The binder, an antibody Fv, covers a surface made of loops and a short helical stretch on a Pseudomonadota lipoprotein with a Yx(FWY)xxD motif. Every structure and binding effect described here is computed, and nothing has been measured.

Target: MQLLRVSTALTALLLSTTVLAADAPPASSPLKSAHGVLVNSSGMTVYTYDKDAAGSGKSSCVETCARNWPPVTAGSAALAEPWSVVTREDGSKQLAHKGKPLYTFIKDKKEGDKTGDGVGGAWHVVTDPAR

Starting antibody: VH: EVKLEESGGGLVQPGGSMKLSCAASGFTLKDVLMDWVRQSPEKGLEWVAEISAEFFNYATNYAESVKGRFTISRDDSRSVVYLQMNNLKPEDTGIYYCTGGGMDYWGQGTTLTVSS VL: DIVLTQSPASLAVSLGQRATISCRASESVNDPDVDNLNWFQQKAGQPPKFLIYAASYLASGVPARFSGSGSGTDFSLIIHPVEEDDTAVYFCQQSKKFPFTFGGGTKLEIK

Predicted complex (target, then binder):
Amino acid sequence: MQLLRVSTALTALLLSTTVLAADAPPASSPLKSAHGVLVNSSGMTVYTYDKDAAGSGKSSCVETCARNWPPVTAGSAALAEPWSVVTREDGSKQLAHKGKPLYTFIKDKKEGDKTGDGVGGAWHVVTDPAR
Amino acid sequence: EVKLEESGGGLVQPGGSMKLSCAASGFTLKDVLMDWVRQSPEKGLEWVAEISAEFFNYATNYAESVKGRFTISRDDSRSVVYLQMNNLKPEDTGIYYCTGGGMDYWGQGTTLTVSS
Amino acid sequence: DIVLTQSPASLAVSLGQRATISCRASESVNDPDVDNLNWFQQKAGQPPKFLIYAASYLASGVPARFSGSGSGTDFSLIIHPVEEDDTAVYFCQQSKKFPFTFGGGTKLEIK
């Protein structure tokens, strides 16, 4: 007379390990918005340049162009989208937003200046980092 | 208010030396590139030298006519820019302006006269 | 070096009229996509004052009667209407490459 014990493996624990799915903590945003545009840590307006193809990993403004449009330095902190780092030809690290390297403009003298917007038809402020 | 004030000009003999100073206020000097520009009746306005901001490791550039004789330097903690001028020539005579931020800000100038 | 040639060397313009000052560069000052040609005003006994950057953009506080035009090698500074306060020497300057260079200047007088 054989009595088969039913396994006690009764669904006892399908652990749902949701979630914790590896969401890294959001990196802190390296820049913030002021006066309707993205600004650097000193409150100065930052710009993108149209010849810098998004995500190419290259920064096209070099030599005296970079004197007029200084690159925004990337810090050492871990970054999450939309932020990334571009290494320039001289080895310096430039902050990028949505794959485009960021610059300031030499003619902007104080917080709130946006005198580089539209210059050459190719330089633009970053107006809405949220959508 | 941004202010640039040059000092150190005067009369010097050919072959002599002079050091100009530019006291800067009203902005954070370490973030701003600075230039010296001179003016004479014969040559007009002439760019002399530039020292970049901290981001470019204070890189310097010189007009060919002064290269090897002039040295631009800065002390950001004291908010001063300097121009050391050696082996001066009569053609170095002029008004020397300190300028900043890509020539947006100008001092009143200091006069250098190189004459025997 | 990029040579900037201004013309005329001087001009006299009636109050309220148009003054046009030309600057020609020995090679293009466009790099990249921006014309690196600037204009300065110098009144007697004063340092130069920045007027126009990137060929056509007014510096802060510059009146709208000043304008700049041109591209590549040929540029103009236009003052319209000319006012008494505009008596000065005007210089073009290039910031495309070292050494930066200035034009020889144009003296404007109100007749």
């Amino acid at each position: 007379m054989q009595l088969l014990r039913v396994s006690t493996a009764l669904t006892a624990l399908l652990l749902s390990t949701t979630v914790l799915a590896a969401d890294a903590p959001p990196a802190s945003s390296p820049l913030k918005s002021a006066h309707g545009v993205l600004v650097n840590s000193s409150g100065m307006t930052v710009y993108t340049y149209d010849k810098d193809a998004a995500g190419s990993g290259k920064s096209s403004c070099v030599e005296t162009c970079a004197r007029n449009w200084p690159p925004v330095t990337a810090g050492s902190a871990a970054l999450a989208e939309p932020w990334s780092v571009v290494t320039r030809e001289d080895g310096s690290k430039q902050l990028a937003h949505k794959g485009k390297p960021l610059y300031t403009f030499i003619k902007d003298k104080k917080e709130g200046d946006k005198t580089g917007d539209g210059v050459g038809g190719a330089w633009h402020v970053v107006t809405d980092p949220a959508r | 208010e941004v202010k640039l004030e040059e000092s150190g000009g005067g009369l010097v003999q050919p072959g002599g030396s002079m050091k100009l100073s530019c006291a800067a206020s009203g902005f954070t000097l370490k973030d701003v590139l600075m230039d010296w520009v001179r003016q004479s009746p014969e040559k007009g306005l002439e760019w002399v030298a530039e020292i970049s901001a901290e981001f470019f490791n204070y890189a310097t550039n010189y007009a060919e006519s002064v290269k090897g004789r002039f040295t631009i330097s800065r002390d950001d903690s004291r908010s001063v820019v300097y121009l050391q001028m050696n082996n001066l020539k009569p053609e170095d005579t002029g008004i020397y302006y300190c300028t900043g931020g890509g020539m947006d800000y100008w001092g009143q100038g200091t006069t250098l006269t190189v004459s025997s | 070096d990029i040579v900037l040639t201004q013309s005329p060397a001087s001009l006299a313009v009636s109050l309220g009229q148009r003054a046009t000052i030309s600057c020609r560069a020995s090679e293009s000052v466009n790099d990249p996509d921006v014309d690196n040609l600037n204009w300065f005003q110098q009144k007697a006994g004063q340092p130069p004052k920045f007027l126009i950057y990137a060929a056509s953009y007014l510096a802060s506080g510059v009146p709208a009667r000043f304008s700049g035009s041109g591209s590549g090698t040929d540029f103009s500074l236009i003052i319209h209407p000319v006012e008494e306060d505009d008596t000065a020497v005007y210089f073009c300057q290039q910031s495309k490459k070292f050494p930066f260079t200035f034009g020889g200047g144009t003296k404007l007088e109100i007749k």

Numbering runs sequentially along each chain. Antibody residues are marked heavy or light, and unmarked residues belong to the target. In the starting design, our first baseline, heavy D35 and E50 form salt bridges with the helical R67, heavy D104 with K107 and K109, and light D33 with K51.

What happens with light N to Y at position 36 and light F to L at position 100?

Prediction: Affinity is expected to stay about the same, so the baseline stands. In CDR-L1, the tyrosine rests against N68 and hydrogen-bonds to W69, while the smaller leucine in CDR-L3 nearly loses R67. Gains and losses may cancel.

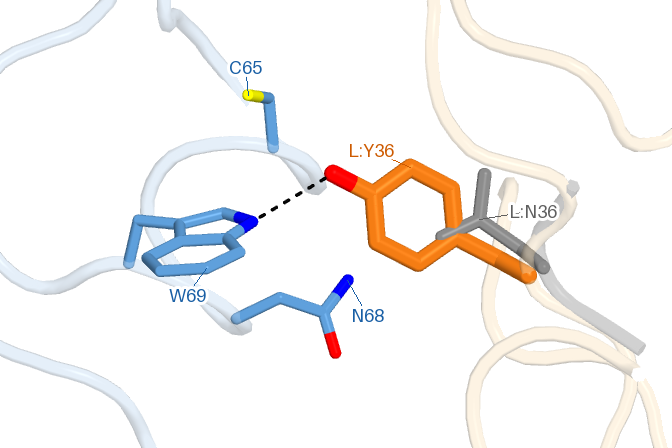
Light N to Y at position 36 is shown near C65, N68 and W69, with the old side chain gray, the new one orange and target residues blue. Throughout, dashed lines are the polar contacts of just the one model drawn; some don't hold up in repeat predictions, and the text doesn't count them.

How about heavy E to D at position 50 with light S to Y at position 95?

Prediction: This candidate is predicted to bind far worse. No reliable pose emerges, so explanations are tentative. Aspartate in CDR-H2 may be too short to bridge to R67, and tyrosine may crowd CDR-L3 where serine only grazes T64 and N68.

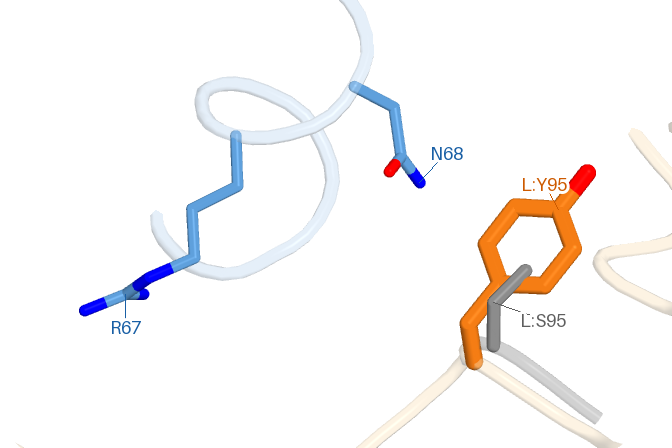
Light S to Y at position 95 is shown near R67 and N68.

What follows from light A to E at position 59 and light K to R at position 97?

Prediction: The pair is expected to enhance affinity, and both replacements enter the baseline. Alanine in CDR-L2 has no lasting contact, whereas glutamate forms salt bridges with K107 and K109. Position 97 only brushes T64 either way, so charge pairing is the likelier cause, though it is not tested alone.

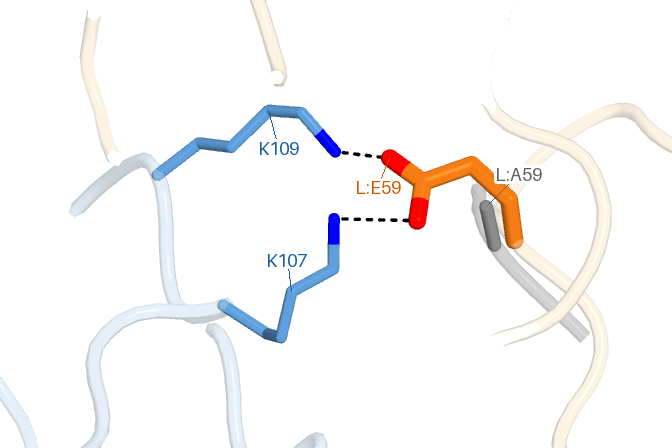
Light A to E at position 59 is shown near K107 and K109.

What about heavy G to R at position 101 and light Y to F at position 53?

Prediction: Binding is predicted to be worse. The CDR-H3 arginine gains hydrogen bonds to the backbone of I106 and D108, but brings positive charge near the target's lysines. Phenylalanine at the framework position keeps F105 and K107 but lacks the hydroxyl that bonds to the T115 backbone. Either could be costly.

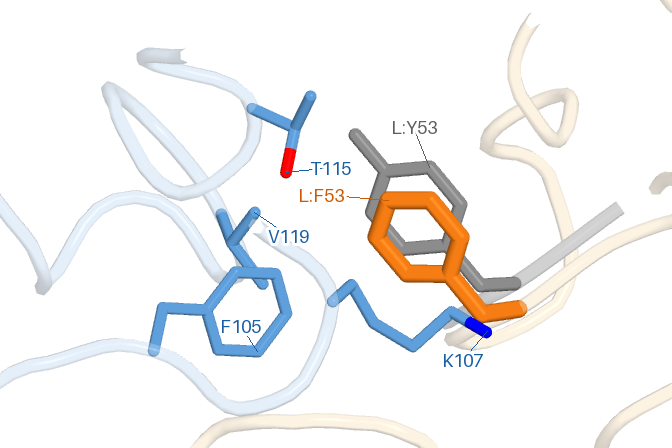
Light Y to F at position 53 is shown near F105, K107, T115 and V119.

Where do heavy D to R at position 104 and light E to W at position 59 lead?

Prediction: They are expected to reduce affinity greatly, and the complex cannot be modelled with confidence. Both remove acids facing K107 and K109, and the CDR-H3 arginine probably adds repulsion.

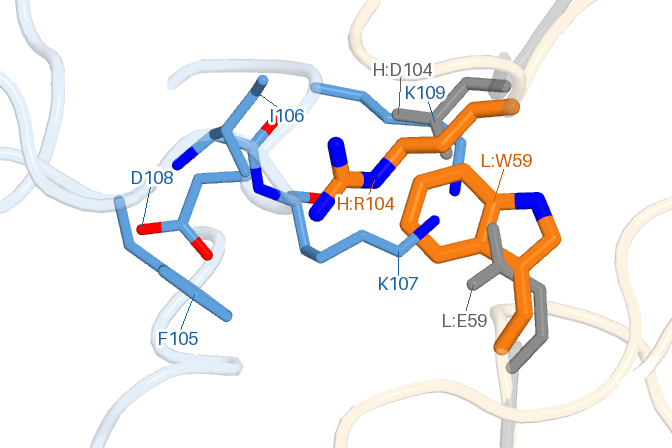
Heavy D to R at position 104 and light E to W at position 59 are laid onto the earlier pose, near K107, D108 and K109.

Suppose we take heavy D to Y at position 104 with light V to F at position 34?

Prediction: The candidate is predicted to bind much worse. Tyrosine still lies against K109 but gives up the K107 salt bridge. Phenylalanine in CDR-L1 reaches beyond V119 to N68, W69 and F105, yet nearby light P32 loses its packing against Y49 and C65, which may signal crowding.

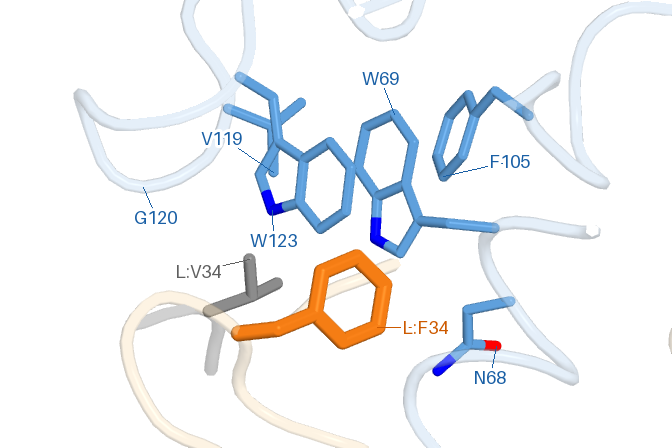
Light V to F at position 34 is shown near N68, W69, F105 and V119.

And light V to H at position 34 with light E to Q at position 59?

Prediction: We expect these to reduce affinity sharply. Histidine touches V119 just as valine does. Glutamine matches glutamate in size but offers only a hydrogen bond to K107 in place of salt bridges, suggesting that the charge matters.

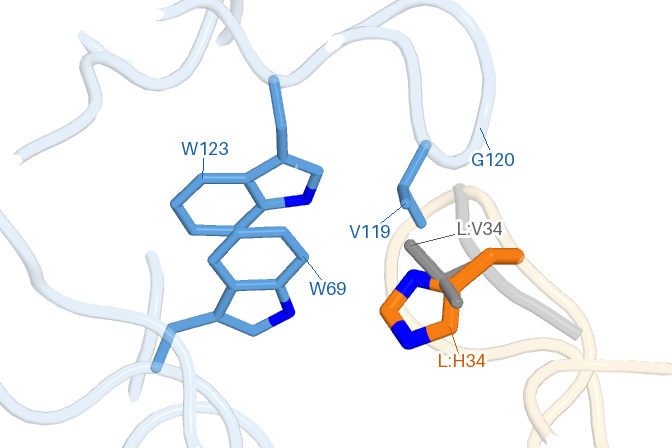
Light V to H at position 34 is shown near W69, V119 and W123.

What comes of heavy Y to S at position 105 and light Y to T at position 53?

Prediction: Far worse binding is predicted. Serine in CDR-H3 lets go of K109. Threonine loses F105 and T115 and hardly reaches K107. Aromatic rings can cover the hydrocarbon stems of lysines, and these small side chains appear too short to do so.

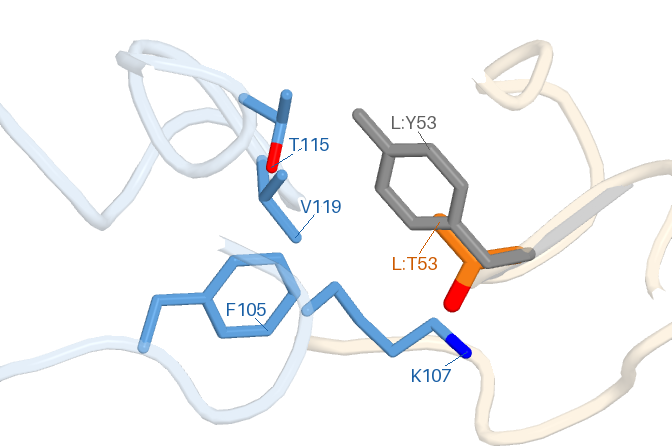
Light Y to T at position 53 is shown near F105, K107 and T115.

How does heavy L to I at position 33 fare with light E to K at position 59?

Prediction: This combination is expected to reduce affinity. Isoleucine in CDR-H1 keeps R67 but loses I106. The new lysine finds no stable partner, as one might expect of a positive charge facing K107 and K109.

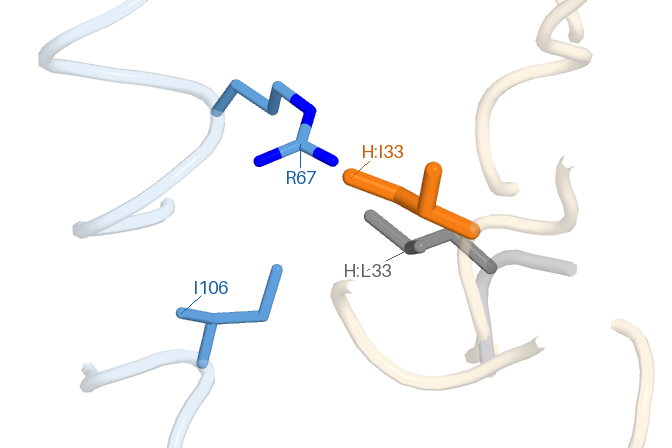
Heavy L to I at position 33 is shown near R67 and I106.

What do heavy G to P at position 102 and light D to G at position 33 do?

Prediction: Together they are predicted to bind far worse. Proline fits more closely against R67 and I106 but may strain CDR-H3. Glycine in CDR-L1 surrenders the K51 salt bridge, the Y49 hydrogen bond and the contact with A122.

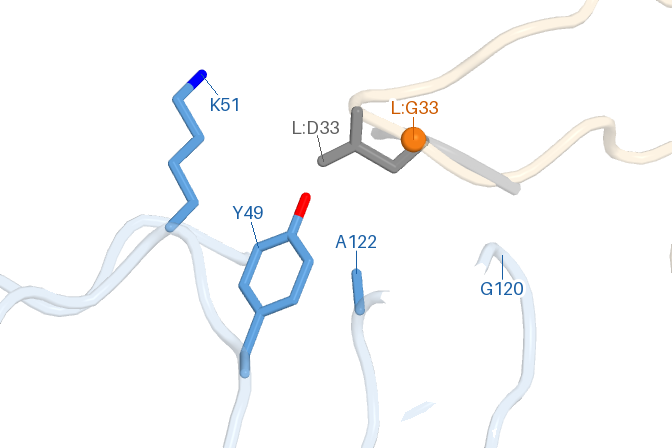
Light D to G at position 33 is shown near Y49, K51, G120 and A122.

What if light D to G at position 33 comes with heavy L to V at position 33?

Prediction: This candidate is predicted to bind worse. Glycine makes a backbone hydrogen bond with G120 but again leaves K51 unpaired. Valine scarcely reaches R67 and I106. Like isoleucine, it branches close to the backbone and seems to span them less well than leucine.

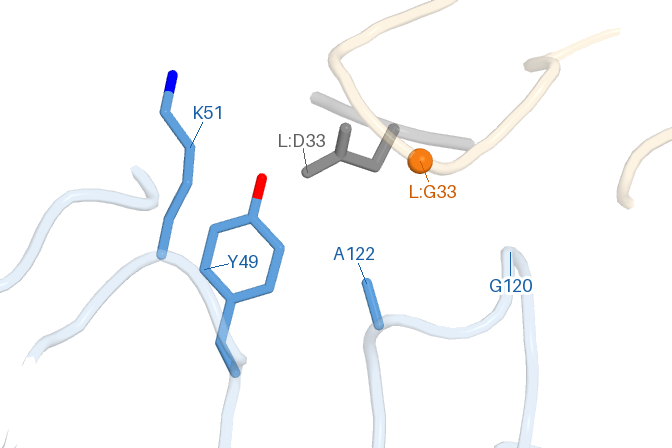
Light D to G at position 33 is shown beside Y49, K51, G120 and A122.

What should we expect from heavy D to N at position 104 and light S to R at position 95?

Prediction: They are expected to reduce affinity. Asparagine hydrogen-bonds to K107 and the I106 backbone but cannot form a salt bridge. Arginine adds a bond to N68, while light F100 loses T64 and R67. The missing charge and extra bulk are both plausible causes.

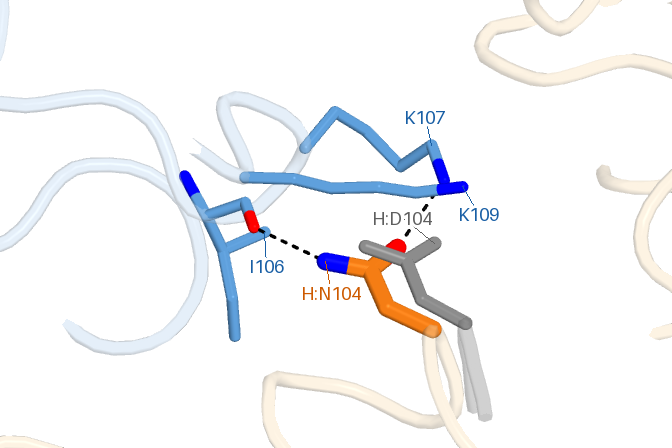
Heavy D to N at position 104 is shown near I106, K107 and K109.

How do heavy Y to D at position 105 and light D to S at position 33 compare?

Prediction: The result is predicted to bind worse. Despite its charge, the new aspartate only skims K109, which suggests this position needs the ring. Serine, like glycine, loses the K51 salt bridge and Y49 hydrogen bond.

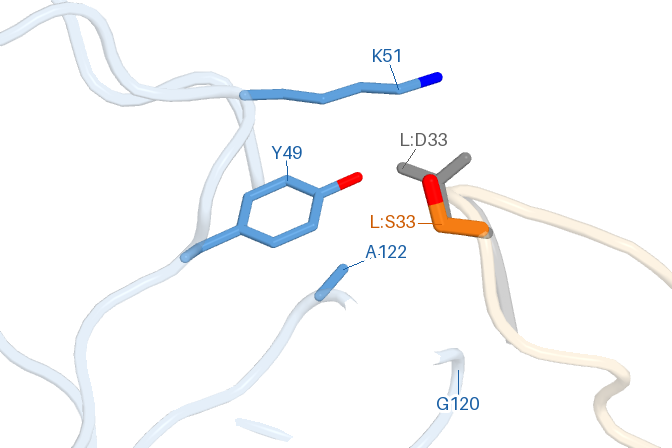
Light D to S at position 33 is shown near Y49, K51, G120 and A122.

What about heavy F to Q at position 55 and light P to L at position 32?

Prediction: These are expected to enhance affinity, and both join the baseline. Glutamine in CDR-H2 trades packing against P71 and T73 for a hydrogen bond to the P71 backbone. Leucine in CDR-L1 keeps Y49, leaves C65 and nestles against S60, C61 and W123, with a backbone hydrogen bond to W123. Light V34 also gains W69 and W123. A better-filled hydrophobic patch is a plausible reason, but neither replacement is isolated.

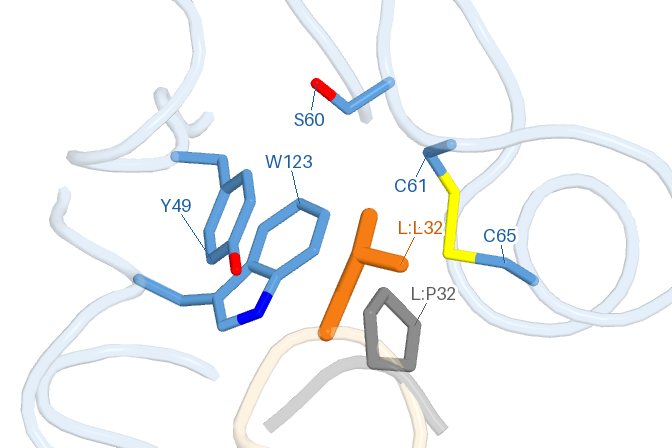
Light P to L at position 32 is shown near Y49, S60, C61, C65 and W123.

The best design overall carries heavy Q55 and light L32, E59 and R97. It has a confidently modelled interface and is predicted to bind far better than the start.

Final antibody: VH: EVKLEESGGGLVQPGGSMKLSCAASGFTLKDVLMDWVRQSPEKGLEWVAEISAEQFNYATNYAESVKGRFTISRDDSRSVVYLQMNNLKPEDTGIYYCTGGGMDYWGQGTTLTVSS VL: DIVLTQSPASLAVSLGQRATISCRASESVNDLDVDNLNWFQQKAGQPPKFLIYAASYLESGVPARFSGSGSGTDFSLIIHPVEEDDTAVYFCQQSKRFPFTFGGGTKLEIK

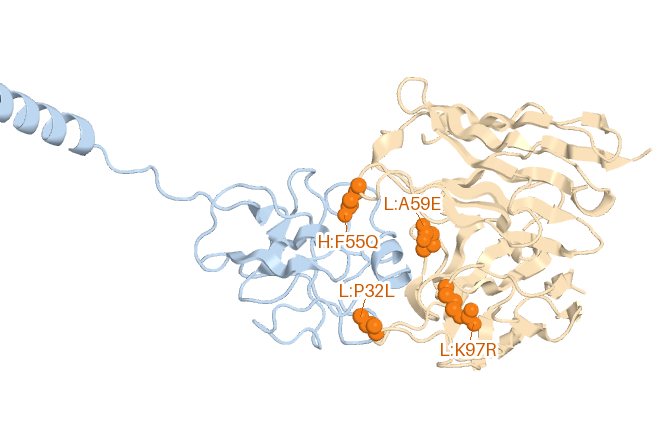
The final complex shows the target in pale blue, the binder in pale orange and side chains changed from the start as orange spheres.

So what does this target want? Because the replacements come in pairs, each preference is an inference. The predictions favor acids facing its basic residues: heavy D35 and E50 at R67, light D33 at K51, and heavy D104 and light E59 at K107 and K109. They favor tyrosines at light 53 and heavy 105 against those last lysines, leucine at heavy 33 across R67 and I106, and light L32 and V34 against the aromatic patch around W123. Heavy Q55 suits the P71 backbone.

They disfavor neutralizing or reversing the acids, shrinking the tyrosines, replacing the glycines at heavy 101 and 102, and adding bulk at light 34 or 95. Extra contacts do not appear to make up for a lost salt bridge.